Interviewer: The target is a recombinase family protein from Eubacteriales, possibly a single domain of it.

Target sequence: METPVRIAIYTRVDTADQADIAFNFQERLLEAYAKKQGYEVVVSIRDIGNGLSCDRLGLNALLEISPHQVQGVLVKNVDRIGRDLIQVKNWIEQFETPGRKVLSMDDSMTFIRAIQRS

Starting nanobody, numbered sequentially along the chain: QVQLVESGGGLVQPGGSLRLSCAASGFTYSLPIMGWFRQDPGKEREFVAALMWTGGRTAYADSVKGRFTISRDNAKNTLYLQMNNPKPEDTAVYYCARAKYYSRLDDLSAYAYWGQGTQVTVSS

Backbone model:
């Protein structure tokens, strides 16, 4: 019997004002998707930032989590990681280097990984 | 329904030790940041210590560094504060707290879930 894939869920809002509602909504969607896919959600990282830079506390914390504890990170779509697709691709490569996966509800990750660096 | 319940407070002599516990319930998964704050009557809550669930990041107020240790038992979903060599200045109500979003570990405004508090009194 295979154990479930253990994942983090990651959510972001631009500002702390009324952030609880937006975080709760994103988390409910991600939890339902994870259950349908058979993923075990073991940690939730809620980040504050406008997405112009991927140098953000929550994203940096994700890079530090052991691949043995968390095998992937689930987002609603990649714009939760950042608004600049080149920076997002670079962050994804860093996260996935030790063999982890970035997962998205709404995006084709094959397409996202194919975007050419500039 | 999210609950944080502190225990282990009480009277301790200077130079002794005391361990506070915070049992967390009502969470589906670990939110990454938990901490301890304390409050004297008539003052604002003061940061004591905090940790992130993964990566082993911790932070301590300068006044407690080297004396207090924060730790966590994931199996019991419990946060601990080991208070060694307490001083009369450490007398306060101690609160367990959990952040609502990722921020600096000492950022009081990020903490939205709070316990009821447990009194620690360090005798003179």
């Amino acid at each position: 019997m295979e154990t479930p894939v253990r994942i983090a869920i990651y959510t972001r809002v631009d500002t702390a004002d009324q952030a609880d509602i937006a975080f709760n909504f994103q988390e409910r969607l991600l939890e339902a998707y994870a259950k349908k896919q058979g993923y075990e959600v073991v940690v939730s990282i809620r980040d504050i930032g406008n997405g112009l830079s991927c140098d953000r506390l929550g994203l940096n914390a994700l890079l530090e989590i052991s691949p043995h504890q968390v095998q992937g990170v689930l987002v609603k779509n990649v714009d939760r990681i950042g608004r600049d697709l080149i920076q997002v691709k670079n962050w994804i490569e860093q996260f996935e280097t030790p063999g982890r996966k970035v997962l998205s509800m709404d995006d084709s990750m094959t397409f996202i990984r194919a975007i050419q660096r500039s | 329904q999210v609950q944080l319940v502190e225990s282990g407070g009480g009277l301790v002599q200077p130079g002794g030790s005391l361990r506070l516990s915070c049992a967390a319930s009502g969470f589906t998964y670990s939110l990454p940041i938990m901490g301890w704050f304390r409050q004297d009557p008539g003052k604002e809550r003061e940061f004591v210590a905090a940790l992130m669930w993964t990566g082993g990041r911790t932070a301590y107020a300068d006044s407690v560094k080297g004396r207090f240790t924060i730790s966590r038992d994931n199996a019991k979903n419990t946060l601990y504060l080991q208070m060694n060599n307490p001083k009369p200045e450490d007398t306060a109500v101690y609160y367990c707290a959990r952040a609502k979003y990722y921020s600096r570990l000492d950022d009081l405004s990020a903490y939205a879930y709070w316990g009821q508090g447990t009194q620690v009194t360090v005798s003179s």

Designer: All the structures and outcomes here are computed by a structural model, and none is verified by measurement.

Interviewer: Is the p.Thr54Tyr + p.Tyr101Lys mutant expected to keep, gain or lose binding?

Designer: It is likely to lose binding. In the starting binder, CDR2's Thr54 rests against the target's Ile65, while CDR3's Tyr101 lies against target Ala16, Phe23, Arg46 and Ile48. The mutant has no reliable placement. Added bulk at 54 or a charge replacing the ring at 101 could be responsible.

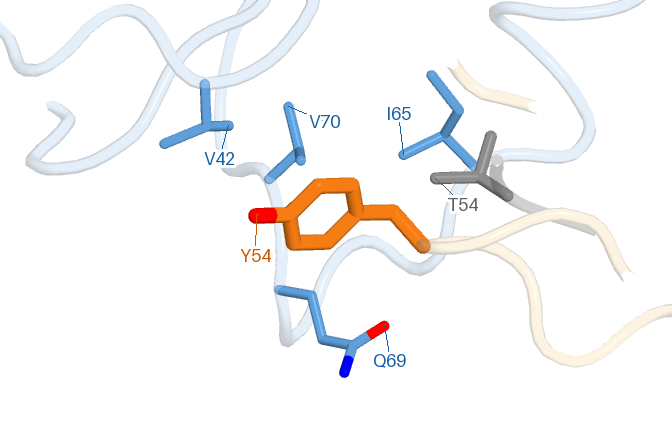
Close-up of p.Thr54Tyr near target Val42, Ile65, Gln69 and Val70, with the old side chain gray, the new one orange and target residues blue. Only one of the repeated predictions is pictured each time, with dashes for its possible hydrogen bonds; the description keeps to bonds found in a majority of the models.

Interviewer: Would p.Leu31Ile + p.Arg104Met make predicted binding worse or better?

Designer: Worse. The binder's Leu31, in CDR1, has no consistent contact, and its Arg104, in CDR3, only grazes target Leu57. Those sparse contacts don't explain why the model cannot settle on a complex.

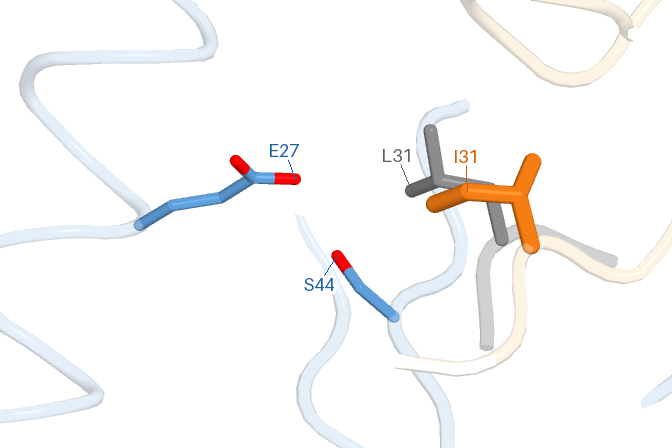
Close-up of p.Leu31Ile with target Glu27 and Ser44.

Interviewer: What's the verdict on p.Arg57His + p.Tyr102Asn?

Designer: No real change in predicted binding, so the starting design stays. In CDR2, His57 replaces a salt bridge to target Glu64 with a hydrogen bond and close contact. In CDR3, Asn102 gives up the tyrosine's contacts with target Ile45, Leu57, Gly58 and Ala61. It keeps the backbone pairing with target Arg46 and adds hydrogen bonds to that backbone and to Asp47, which may compensate.

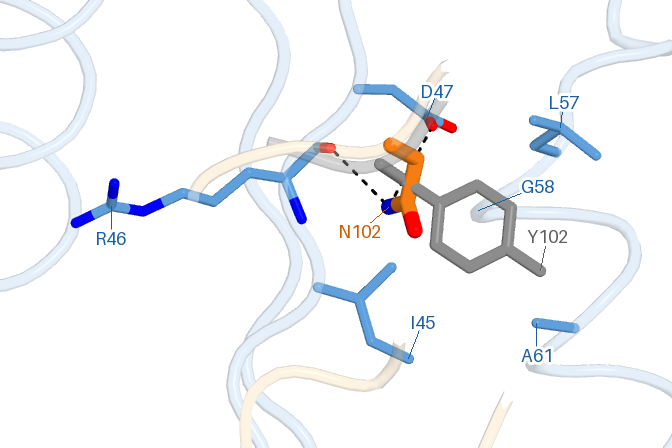
Close-up of p.Tyr102Asn with target Ile45, Arg46, Asp47, Leu57, Gly58 and Ala61.

Interviewer: What is the predicted consequence of p.Leu31Glu + p.Pro32Leu?

Designer: Decline. The binder's Pro32 only brushes target Val43 and Ser44, and its Leu31 makes no steady contact, yet the mutant's position becomes uncertain. Proline restricts the backbone, so removing it might loosen CDR1, though the new charge could also matter.

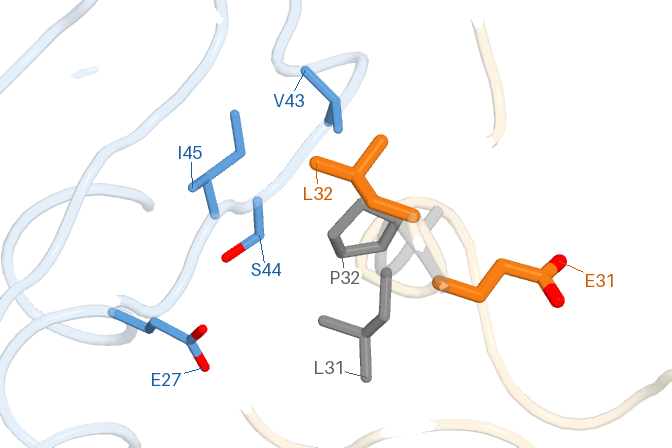
Close-up of p.Pro32Leu and p.Leu31Glu with target Glu27, Val43, Ser44 and Ile45.

Interviewer: If the running best acquires p.Ser30Phe + p.Arg57Tyr, which way does modelled binding move?

Designer: Downward, most likely, with no dependable pose. The binder's Ser30 lightly touches target Val42 and Val43, and tyrosine at 57 cannot reproduce the salt bridge to target Glu64. The His57 mutant manages without that bridge, however, so its loss is an incomplete explanation.

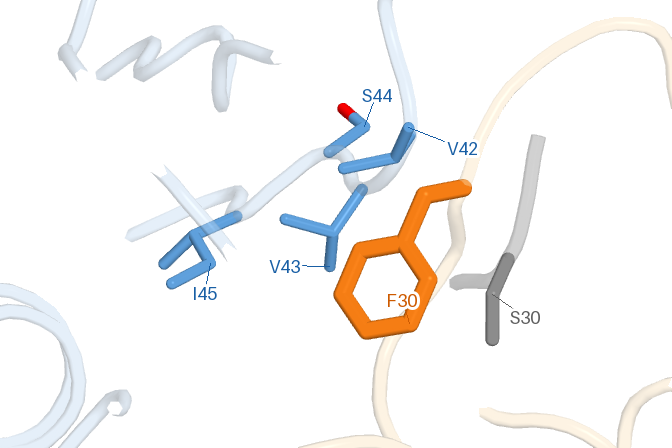
Close-up of p.Ser30Phe, laid onto the earlier pose, with target Val42, Val43, Ser44 and Ile45.

Interviewer: How does p.Thr54Val + p.Lys100Arg + p.Ser109Gly affect the computed favorability of binding?

Designer: It goes up, making this the running best. Val54 swaps threonine's hydroxyl for a methyl and touches target Val43 as well as Ile65, a nonpolar match. In CDR3, Arg100 keeps the hydrogen bond to target Arg46 through the backbone and adds a salt bridge to Asp20. Binder position 109 has no steady contact either way. The new contacts plausibly help, but no mutation is isolated.

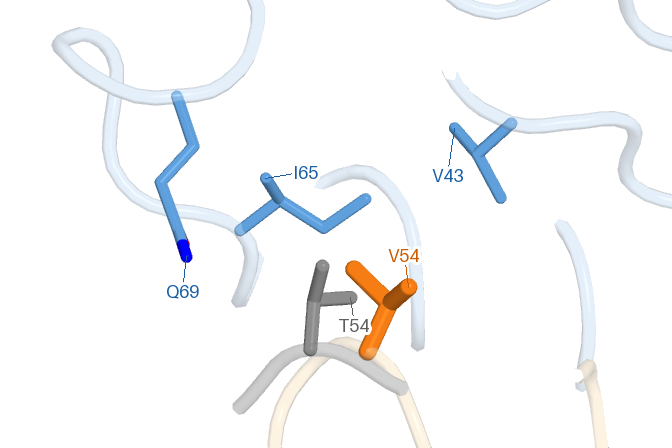
Close-up of p.Thr54Val with target Val43, Ile65 and Gln69.

Interviewer: Should we expect p.Ser30Asp + p.Gly55Arg + p.Tyr101Lys to keep, gain or lose binding?

Designer: It is likely to lose a great deal. The binder's Ser30 and Gly55 are marginal contacts, the latter beside target Glu64, whereas Tyr101 lies against target Phe23, Arg46 and Ile48. With three new charges, no convincing complex emerges, and the blame cannot be divided from this mutant.

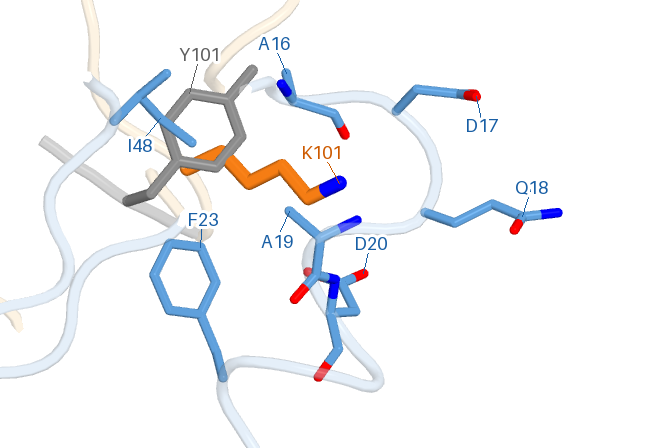
Close-up of p.Tyr101Lys, laid onto the earlier pose, with target residues including Ala16, Asp20, Phe23 and Ile48.

Interviewer: Would p.Tyr101Lys alone be predicted to bind worse or better?

Designer: Far worse. This mutation is enough to leave the pose unresolved. Lysine offers no flat ring to target Phe23 and Ile48 and would bring a positive charge near target Arg46, so it probably suits this patch poorly.

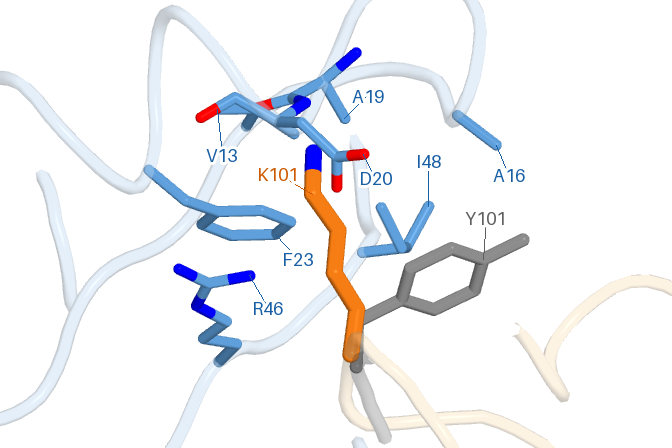
Close-up of p.Tyr101Lys, laid onto the earlier pose, with target residues including Phe23, Arg46 and Ile48.

Interviewer: What's the binding verdict on p.Met52Phe + p.Arg100Tyr?

Designer: Very unfavorable: much weaker predicted binding and no trustworthy placement. Tyrosine cannot form Arg100's salt bridge with target Asp20. Phenylalanine also puts a rigid ring where CDR2's flexible Met52 meets target Ala61. Either could be costly.

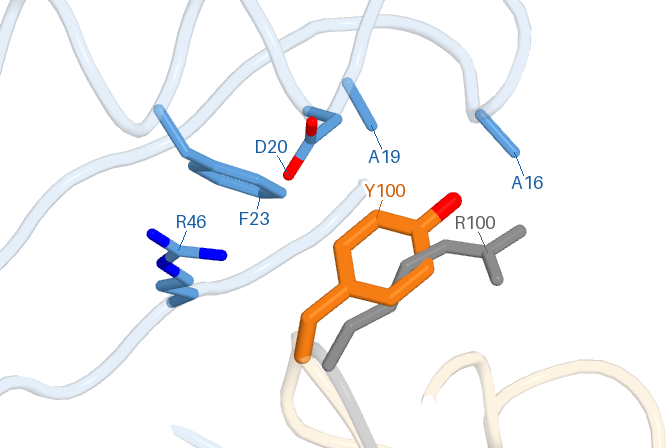
Close-up of p.Arg100Tyr with target Ala16, Ala19, Asp20, Phe23 and Arg46.

Interviewer: Give me the predicted consequence of p.Ser30Asn + p.Tyr102Arg.

Designer: Decline, and a steep one, with no settled binding mode. The binder's Ser30 contributes little contact, but Tyr102 lies against target Ile45, Arg46, Leu57, Gly58 and Ala61. A long, charged arginine may fit badly on that mostly nonpolar surface, though Asn30 cannot be excluded.

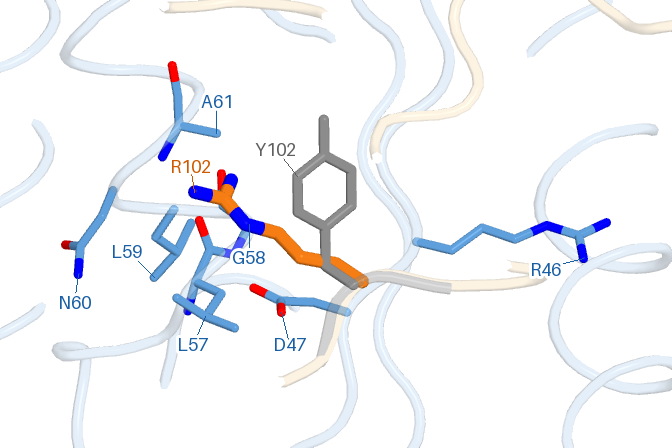
Close-up of p.Tyr102Arg, laid onto the earlier pose, with target residues including Arg46, Leu57, Gly58 and Ala61.

Interviewer: Suppose the running best acquires p.Ser30Trp + p.Met52Asp. Where does predicted binding go?

Designer: Upward, most likely, and both mutations carry forward. Trp30 forms a backbone-to-backbone hydrogen bond with Ser44 in a target strand, and the binder's Tyr29, Pro32 and Trp53 gain contact with target Val43. Meanwhile Asp52 only skims target Ala61, and the binder's Arg57 loses its salt bridge to target Glu64. Closer seating along the strand seems to outweigh those losses.

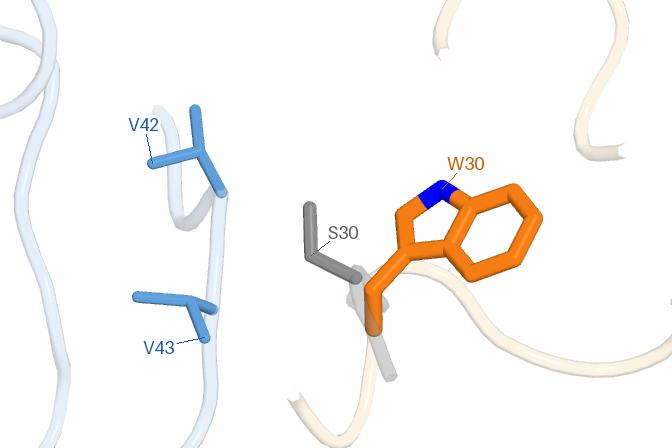
Close-up of p.Ser30Trp with target Val42 and Val43.

Interviewer: How is the modelled favorability of binding affected by p.Tyr102Trp?

Designer: It goes down sharply, and the model finds no secure pose. Tyr102 fits against target Ile45, Leu57, Gly58 and Ala61 while pairing with the backbone of Arg46. The larger tryptophan may crowd that site and disturb the pairing, which would also fit with the small asparagine being tolerated.

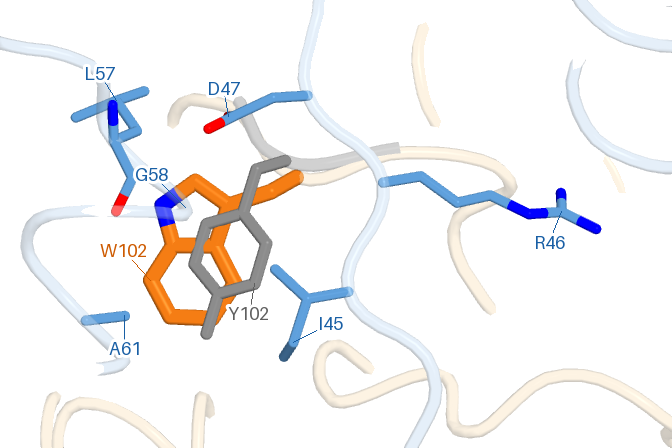
Close-up of p.Tyr102Trp, laid onto the earlier pose, with target Ile45, Arg46, Asp47, Leu57, Gly58 and Ala61.

Interviewer: Is the p.Tyr101Met mutant expected to keep, gain or lose binding?

Designer: It is likely to lose much of it. Met101 still reaches target Phe23, Arg46 and Ile48, dropping only Ala16, so the contacts hardly explain the size of the loss. Taken with the lysine result, this suggests that tyrosine's broad, rigid ring matters beyond simple hydrophobicity.

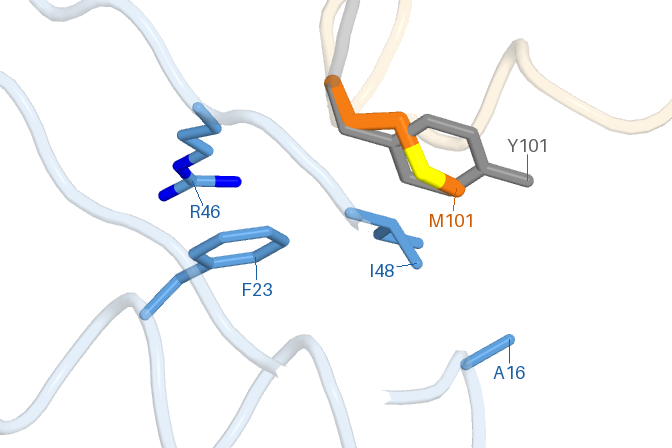
Close-up of p.Tyr101Met with target Ala16, Phe23, Arg46 and Ile48.

Interviewer: Would p.Tyr29Arg + p.Trp30Arg make the binder worse or better in the model?

Designer: Better, and it becomes the running best. Tyr29 has a hydrogen bond to target Glu27 and contacts with Glu31 and Val41 through Ser44, whereas Arg29 has nothing steady. But Arg30 keeps the backbone pairing with target Ser44, lies along Val41 and Val43, and forms a salt bridge with Glu31. Its long stem and charged tip appear to take over part of the tyrosine's role. The binder's Trp53 also gains contact with target Ile65, and its Tyr113 hydrogen-bonds to target Arg46.

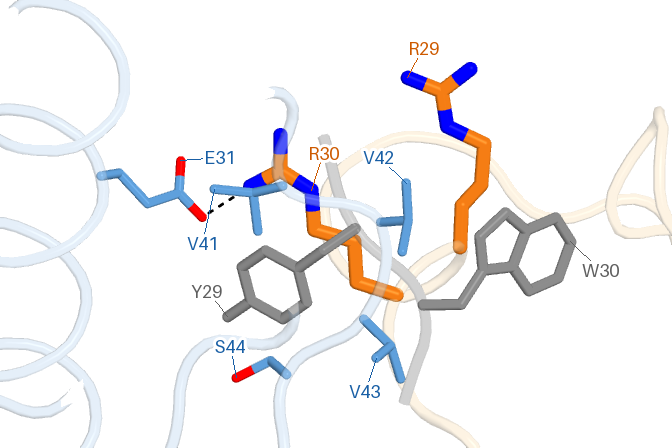
Close-up of p.Tyr29Arg and p.Trp30Arg, with the old binder laid onto the new pose, beside target Glu31 and Val41 through Ser44.

Interviewer: What's the verdict on p.Phe27Tyr?

Designer: Favorable: stronger predicted binding, so it is kept. In CDR1, Phe27 touches target Arg46, while Tyr27 instead rests against target Glu27 and hydrogen-bonds to Ser44. The binder's Arg30 also gains a hydrogen bond to the backbone of target Val41. The added hydroxyl is the only chemical difference, and it probably helps anchor the loop.

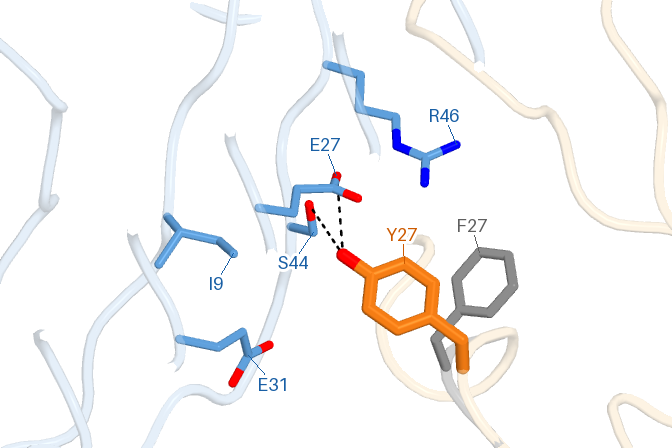
Close-up of p.Phe27Tyr with target Ile9, Glu27, Glu31, Ser44 and Arg46.

Interviewer: What is predicted for p.Tyr27Val + p.Arg30His + p.Asp52Glu?

Designer: Decline, by a wide margin, with no credible pose. Valine lacks Tyr27's hydroxyl for target Ser44, and the shorter, mostly neutral histidine is a poor substitute for Arg30 opposite target Glu31. Glu52 lengthens a side chain that scarcely meets target Ala61. I suspect the CDR1 mutations, but they aren't separated.

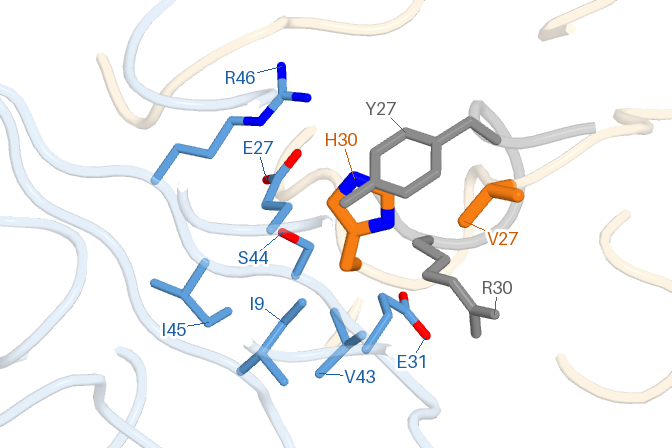
Close-up of p.Arg30His and p.Tyr27Val, laid onto the earlier pose, with target residues including Glu27, Glu31, Val43 and Ser44.

Interviewer: Which design comes out best overall?

Designer: The one carrying p.Phe27Tyr + p.Tyr29Arg + p.Ser30Arg + p.Met52Asp + p.Thr54Val + p.Lys100Arg + p.Ser109Gly. It is predicted to bind far better than the start, with a confidently modelled interface.

Its sequence: QVQLVESGGGLVQPGGSLRLSCAASGYTRRLPIMGWFRQDPGKEREFVAALDWVGGRTAYADSVKGRFTISRDNAKNTLYLQMNNPKPEDTAVYYCARARYYSRLDDLGAYAYWGQGTQVTVSS

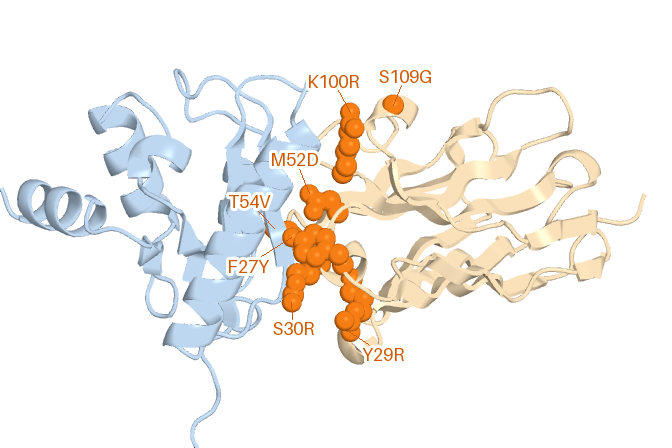
The whole final complex, with the target pale blue, the binder pale orange and side chains that differ from the start as orange spheres.

Interviewer: What does this target want from a binder?

Designer: The predictions favor backbone pairing along the target's strand, from binder position 30 to Ser44 and from 102 to Arg46. Around that, they favor tyrosine at 101 against target Phe23, Arg46 and Ile48, and tyrosine at 102 against target Ile45, Leu57, Gly58 and Ala61, although asparagine there holds level alongside His57.

Nonpolar binder side chains, Pro32, Trp53 and Val54, cover target Val43, with the latter two reaching Ile65. Arginines at binder positions 30 and 100 meet target Glu31 and Asp20, and the binder's Tyr27 supplies a hydrogen bond to target Ser44. The salt bridge to target Glu64 appears dispensable.

The clearest things to avoid in the binder are lysine or methionine at 101 and tryptophan at 102. Arginine at 102, tyrosine at 54 or 100, and replacing Pro32, Tyr27 or Arg30 also look risky, though that evidence comes only from combined mutations.